Side-chain replacements in a nanobody against a Youngiibacter tetraphosphatase

The target is the asymmetrical bis(5'-nucleosyl)-tetraphosphatase of Youngiibacter: MKERSFGAVVVDEKGRFLLVKHRYGGHWDFPKGHMEGDESPLEAALREVLEETGLTLELFGEHVLKSEYSPKAGVEKTVDFYIGRGIGTVEIQEAEIEEYGYFSFEEALGKITYEESKTVLRKAYMLIEERKKRRSES

The starting binder is a nanobody (VHH) of 118 residues: QVQLVEYGGGSVQAGGYLRLSCVASGSISNILVIGWYRQAPGKERELVASIFIGGVTKYADSVKGRFTISRDNAKNTVYLQMNSLKPEDTAVYYCAAKLIRGGGERYWGQGTQVTVSS

Co-folded model of the target and the binder:
């Protein structure tokens, strides 16, 4: 069985990463969820971030990072992650999200439950640092 | 609930400009995403441009750099500025929207014809 989810690596203006602890299972990860209706991947990602965290996004380009893993036997899951700055004040969707926090890269690397999401974090961090370098050179 | 009405369609020569308007009944601030689709005869309907709550925009590759989507919340109106029009832009243009927590439903306008002649 294959599942697809869409979400985002969300940073604040200090470059800290937003992570959420999902109520069922207790896993720390980026905000994400399933597509609804005829949504595009981007629509799903922005809606899930808004619903789970109350934030809207300022996207960093068109980058999409992917993870693939098996959450349980017979299930393969793929997640598409956009990258952007979160705008607004966090208001978690308490029915789904137990806890949230903003973490430095090293803190987030230690906090994330799944290795595949740590790989996404590392790639996102590299892209964010590269973006900072380009903006300082212009 | 949202009703969408398109304005501004018409005929223009290649290289010309048009601006479409989509007027929404209700608060445009309750709209998660609103945008423009188009359908030429014999072709599938395709996304042209959309604007999300918070301001993120998305464009089809075929219109990037030529078309600009914008919104005016005070007027509950979304605009599509179409520059450097080409004959392949000829289509019926539809406004469409999804609401925050609307269960995935997309609301559609009636459409407006855009014709670009060589």
């Amino acid at each position: 069985m294959k599942e697809r989810s869409f979400g985002a690596v969300v940073v604040d203006e200090k470059g800290r990463f937003l992570l959420v602890k999902h109520r069922y299972g207790g896993h720390w990860d980026f905000p994400k969820g399933h597509m609804e209706g005829d949504e595009s991947p981007l629509e799903a990602a922005l809606r899930e971030v808004l619903e789970e965290t109350g934030l809207t996004l300022e996207l960093f380009g068109e980058h999409v990072l992917k993870s693939e893993y098996s959450p349980k036997a017979g299930v393969e899951k793929t997640v598409d992650f956009y990258i952007g700055r979160g705008i607004g004040t966090v208001e978690i969707q308490e029915a789904e999200i137990e806890e949230y926090g903003y973490f430095s890269f090293e803190e987030a690397l230690g906090k994330i439950t799944y290795e595949e999401s740590k790989t996404v974090l590392r790639k996102a961090y590299m892209l964010i640092e590269e973006r900072k370098k380009r903006r300082s050179e212009s | 609930q949202v009703q969408l009405v398109e304005y501004g369609g018409g005929s223009v020569q290649a290289g010309g400009y048009l601006r479409l308007s989509c007027v929404a009944s209700g608060s445009i601030s309750n709209i998660l995403v609103i945008g423009w689709y188009r359908q030429a005869p014999g072709k599938e309907r395709e996304l042209v441009a959309s604007i999300f709550i918070g301001g993120v925009t998305k464009y089809a590759d075929s219109v990037k750099g030529r078309f600009t989507i914008s919104r005016d919340n005070a007027k509950n109106t979304v605009y599509l500025q179409m520059n450097s029009l080409k004959p392949e832009d000829t289509a019926v243009y539809y406004c469409a929207a999804k609401l925050i927590r609307g269960g995935g439903e997309r609301y559609w306008g009636q459409g407006t014809q855009v014709t670009v002649s060589s």

The site on the target includes a helix bearing the nonpolar L42, L46 and L50 and the charged E43, R47 and E51. An acidic loop, E36 to S40, precedes the helix, and a strand with T56, L57 and L59 follows it. Loop residues E62 and Q93 complete the site.

All structures and binding effects are predicted from model-generated interfaces, and none is measured. Numbering is sequential along each chain and follows no antibody scheme. Each trial modifies the running best, initially the starting binder, for which no binding pose can be assigned with confidence.

Trial 1. In the K98H variant, the bond with the target is predicted to be weaker than in the running best. This CDR3 replacement exchanges a long, positive side chain for a shorter, mostly neutral ring. Neither design has a reliable pose, so contacts cannot explain the loss, and K98 stays.

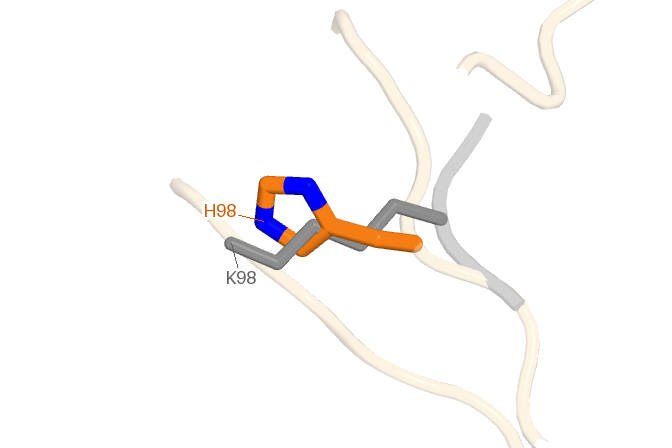
K98H, with the old binder laid onto the new pose and no target residue near enough to draw; close-ups show the old side chain in gray, the new in orange and target residues in blue. Here and below, any dashes link polar atoms that lie close in one sampled model; some don't hold up in repeat predictions, and the text doesn't count them.

Trial 2. With F52H installed, the nanobody is expected to be an inferior binder. The ring at this CDR2 position becomes smaller and more polar. Lost hydrophobic surface may be the cause, although placement on the target is uncertain both before and after. F52 is retained.

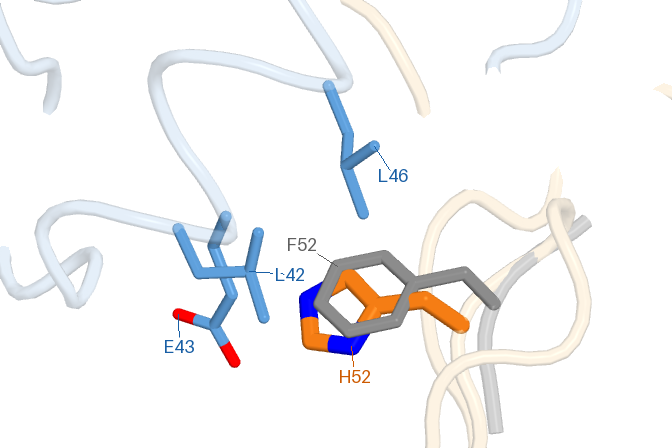
F52H with target residues L42, E43 and L46.

Trial 3. Checked in silico, L32W looks like a wash. A much larger aromatic side chain in CDR1 leaves the binding pose unresolved, with no dependable contacts to compare. The starting design remains the running best.

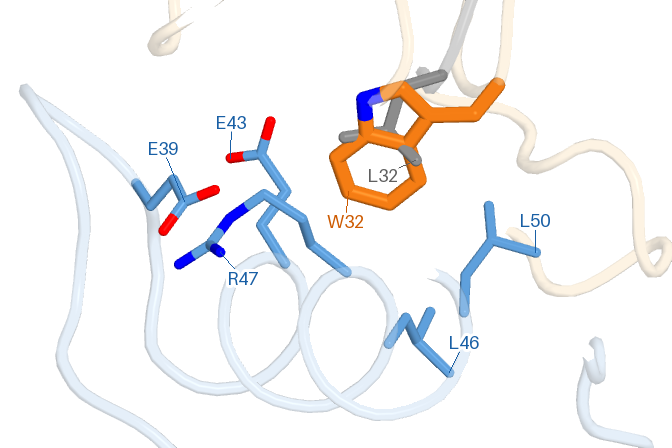
L32W with target residues E39, E43, L46, R47 and L50.

Trial 4. In the V56W variant, predicted binding is far stronger than in the running best. A defined pose emerges, in which W56 of CDR2 lies against target L59, G61 and E62 and hydrogen-bonds to E62. The broad indole plausibly anchors the binder by offering both nonpolar surface and a hydrogen-bond donor at the end of the strand. V56W is carried forward.

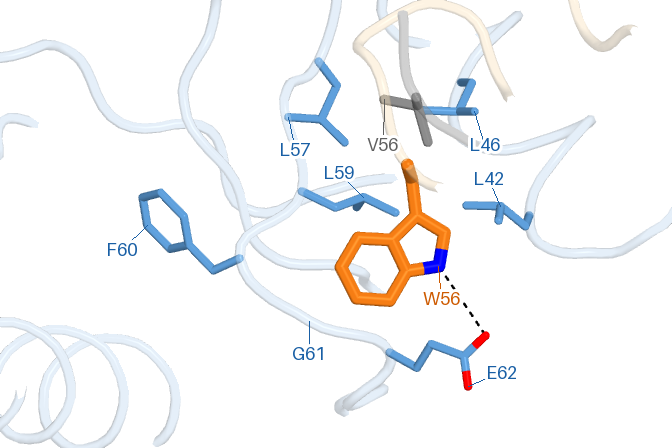
V56W with target residues L42, L46, L57 and L59 to E62.

Trial 5. With E105K installed, the nanobody is predicted to be a superior binder. Neither side chain at this CDR3 position keeps a lasting contact with the target, so direct interactions do not account for the gain. Going from negative to positive charge may suit the acidic site at longer range. E105K joins the running best.

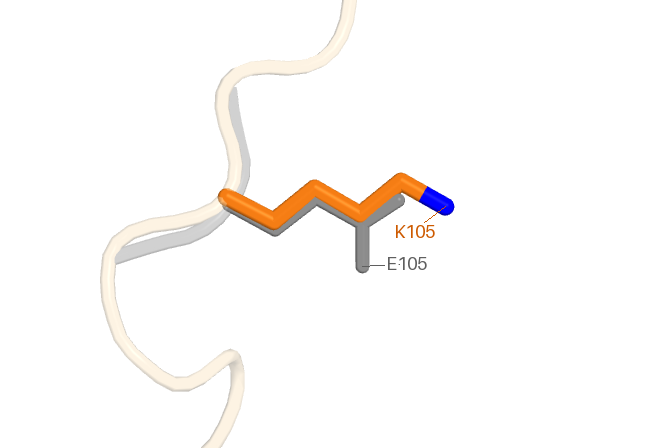
E105K, with no target residue near enough to draw.

Trial 6. By computation, L32Y looks like a large downgrade. L32 in CDR1 rests against target E43, and tyrosine keeps that contact, reaches R47 and hydrogen-bonds to E39. Elsewhere, binder F52 gains target E43, and binder I53 moves from target L46 to T56. Binder K98 trades its packing against E43 and its hydrogen bond to the D38 backbone for a D38 salt bridge. In this background the rearrangement may cost more than the new contacts return, and the replacement is dropped.

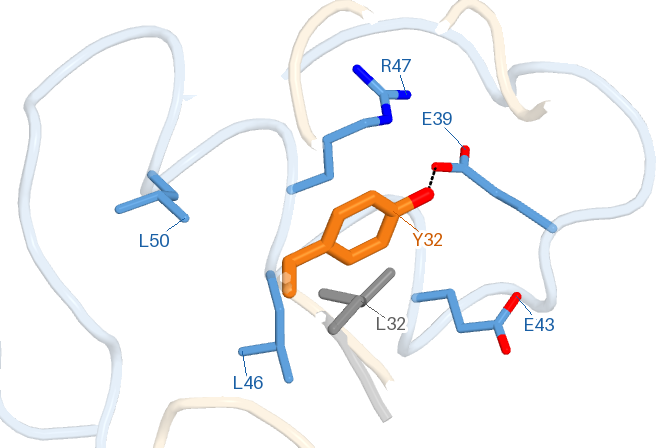
L32Y with target residues E39, E43, L46, R47 and L50.

Trial 7. In the I53V variant, modelled binding is weaker than in the running best. I53 in CDR2 sits against target L46, whereas valine, one carbon smaller, only grazes L46, T56 and L57. Looser hydrophobic packing is the likely cost, and I53 stays.

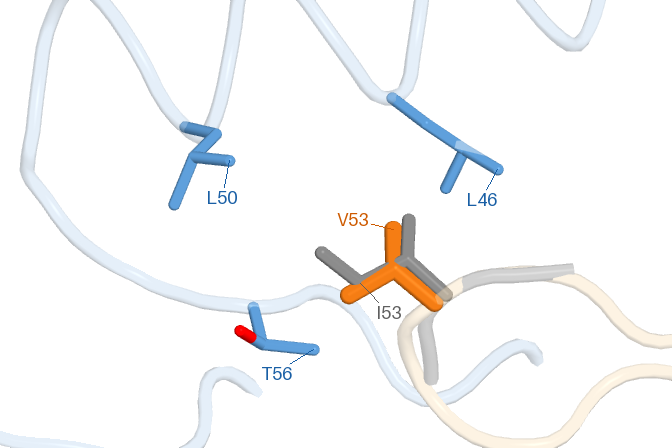
I53V with target residues L46, L50 and T56.

Trial 8. With the reversion W56V installed, the nanobody is expected to be a far inferior binder. Valine still meets target L59 but loses G61 and E62. Binder L32 shifts from target E43 to R47, binder I53 leaves L46, and binder K98 loses its bond to the D38 backbone. New contacts from binder F52 to E43 and from K98 to the D38 side chain apparently do not compensate. W56 is kept.

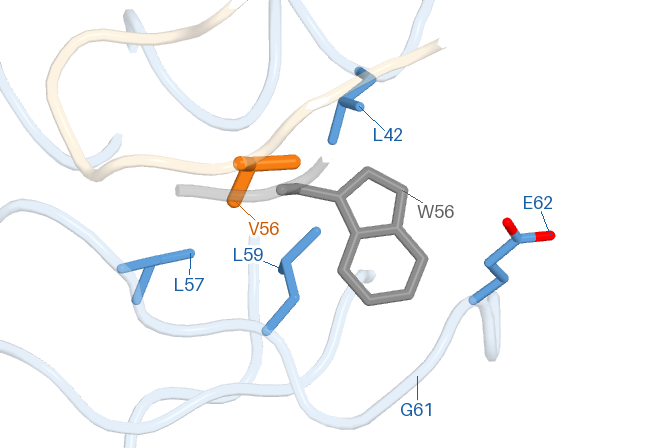
W56V with target residues L42, L57, L59, G61 and E62.

Trial 9. Checked in silico, F52I looks like a severe downgrade. F52 in CDR2 covers target L42 and L46, and with isoleucine the binder can no longer be placed reliably. Since histidine also fared worse, the position seems to need a side chain that is both flat and nonpolar. F52 remains.

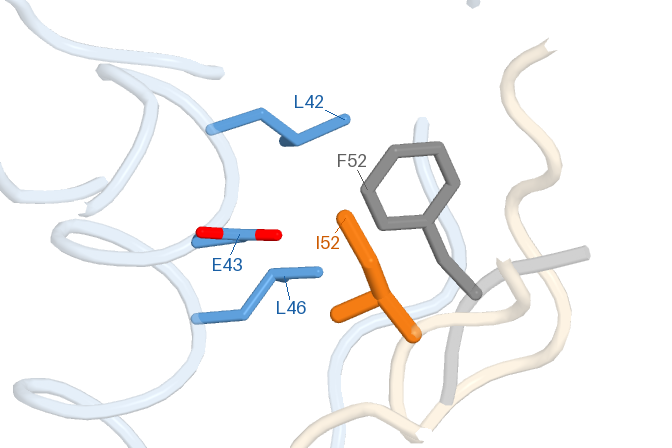
F52I with target residues L42, E43 and L46.

Trial 10. In the K98R variant, the computed bond with the target is far weaker than in the running best. K98 hydrogen-bonds to the target D38 backbone and lies along E43, forming a salt bridge with it. Arginine forms salt bridges to both acids and touches E39, while binder L32, F52 and R106 also gain contacts. However, binder I53 leaves target L46, and binder G103 loses its backbone hydrogen bond to D38. The wider guanidinium group may disturb a fit that extra ion pairs cannot replace, and lysine is retained.

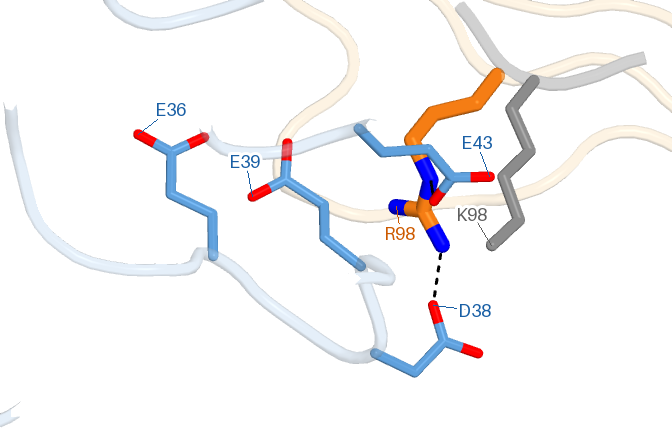
K98R with target residues E36, D38, E39 and E43.

Trial 11. With G54E installed, the nanobody is predicted to be a much poorer binder. G54 in CDR2 just brushes target T56, L57 and E58, and the variant has no dependable pose. Glutamate could crowd the strand, repel E58 or strain a turn that needs glycine. The running best is unchanged.

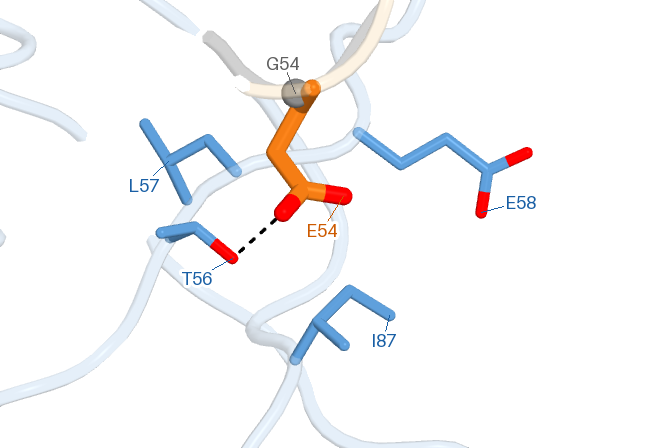
G54E with target residues T56, L57, E58 and I87.

Trial 12. In the modelling, I28T+L32F+K98R looks like a large downgrade. Position 28 in CDR1 has no persistent contact before or after. F32 extends the packing from target E43 to L46, R47 and L50, while R98 repeats its contacts from trial 10, and binder I53 and G103 again lose theirs. That resemblance suggests arginine contributes, but the individual effects are not separated here. None of the three is kept.

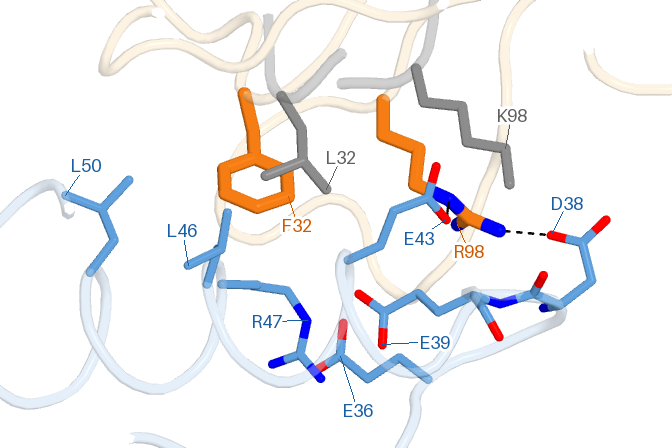
K98R+L32F with target residues including D38, E39, E43, L46, R47 and L50.

Trial 13. In the L32Y+W56V+K58Q variant, predicted binding is stronger than in the running best. The pose shifts. Y32 hydrogen-bonds to target E39 and rests against E43 and R47, while V56 gives up G61 and E62 but touches both L46 and L59. In CDR2, K58 skims target L42 and E62, whereas Q58 skims S40 and L42. Binder F52 adds target E43, and binder I53 leaves L46. Binder K98 exchanges its D38 backbone bond and E43 packing for a D38 salt bridge and E39 packing. L32Y and W56V were each strongly unfavorable alone, and K58Q is untested alone, so the gain belongs to the combination. The shifted pose may accommodate them better, though the contacts do not settle why. All three are carried forward.

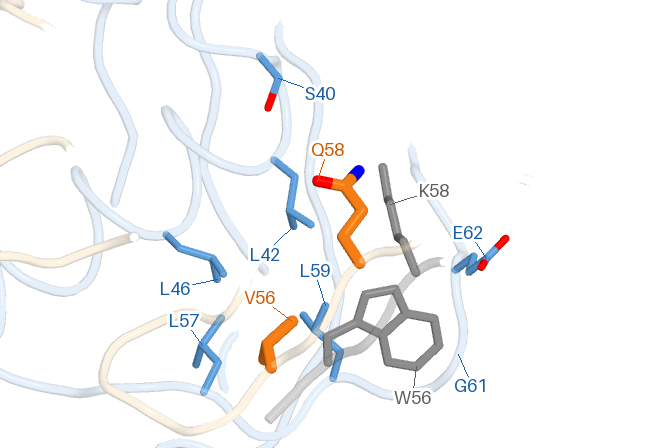
W56V+K58Q with target residues S40, L42, L46, L57, L59, G61 and E62.

Trial 14. With K98M installed, the nanobody is expected to be a roughly equivalent binder. Methionine preserves the packing against target E39. The salt bridges from binder K98 and R106 to target D38 disappear, while binder G104 gains a backbone hydrogen bond to it. Given the histidine and arginine results, a slender, flexible chain may matter more here than charge. The running best keeps K98.

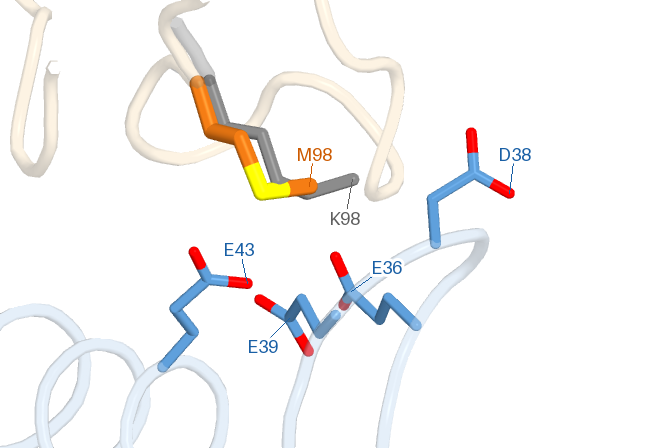
K98M with target residues E36, D38, E39 and E43.

Trial 15. Checked in silico, F52L+K98E+G104S looks like a major downgrade. The replacements remove the ring lying on target L42, E43 and L46, put an acid where lysine paired with target D38, and add a side chain where CDR3 passes close to target E36, G37 and D38. Any of these could explain why no reliable pose remains, and the set is discarded.

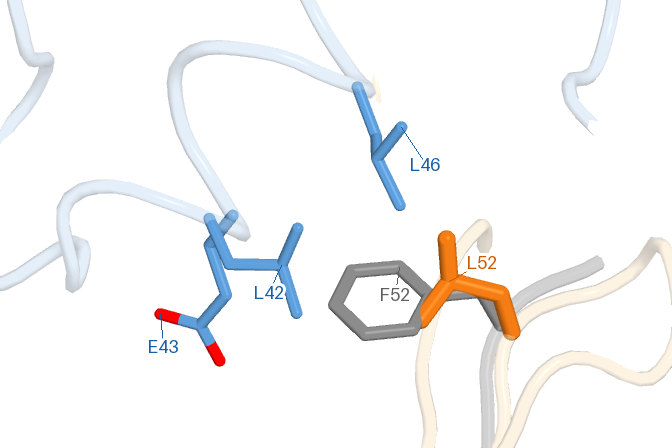
F52L with target residues L42, E43 and L46, the variant laid onto the earlier design's pose.

Trial 16. In the Y32K+Q58I+R101Y variant, binding is computed to be far weaker than in the running best. Beforehand, Y32 engages target E39, E43 and R47, Q58 lightly touches S40 and L42, and the backbone of R101 in CDR3 hydrogen-bonds to E51. The variant cannot be placed with confidence, so the loss cannot be traced to one contact or replacement. None is adopted.

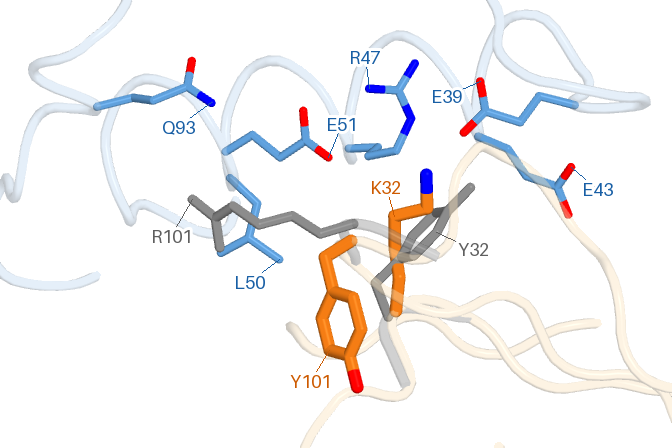
Y32K+R101Y with target residues E39, E43, R47, L50, E51 and Q93, the variant laid onto the earlier design's pose.

The best design overall comes from trial 13 and differs from the start by L32Y+K58Q+E105K. Its interface is modelled with confidence, and it is predicted to bind far better than the starting nanobody.

Its sequence is: QVQLVEYGGGSVQAGGYLRLSCVASGSISNIYVIGWYRQAPGKERELVASIFIGGVTQYADSVKGRFTISRDNAKNTVYLQMNSLKPEDTAVYYCAAKLIRGGGKRYWGQGTQVTVSS

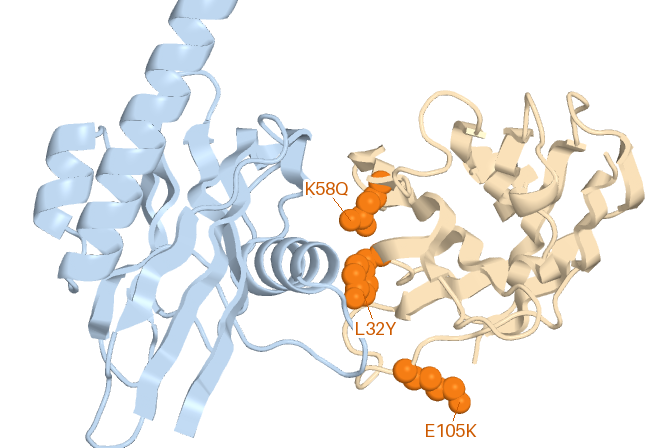
The final complex, with the target pale blue, the binder pale orange and side chains that differ from the start as orange spheres.

The predictions favor a binder that covers the target's leucines with nonpolar side chains. Binder F52 supplies a flat ring over target L42 and L46, V56 meets L46 and L59, and I100 lies against R47, L50 and E51. The preferred residues at positions 32 and 56 depend on context: leucine and tryptophan do well alongside K58, while tyrosine and valine do better when introduced together with Q58.

Around this patch, the predictions favor hydrogen-bond donors and positive charges facing the target's acids. Binder Y32 bonds to E39 and, with V33, rests on E43. Binder K98 pairs with D38, R106 with D38 and E43, and framework K64 with E62, while the R101 backbone bonds to E51. Position 98 accepts a slender lysine or methionine, and position 105 prefers lysine to glutamate despite lacking a steady contact. In the backgrounds tried, the predictions argue against histidine or isoleucine at 52, a shortened side chain at 53, glutamate at 54, and histidine or arginine at 98, even where arginine adds salt bridges.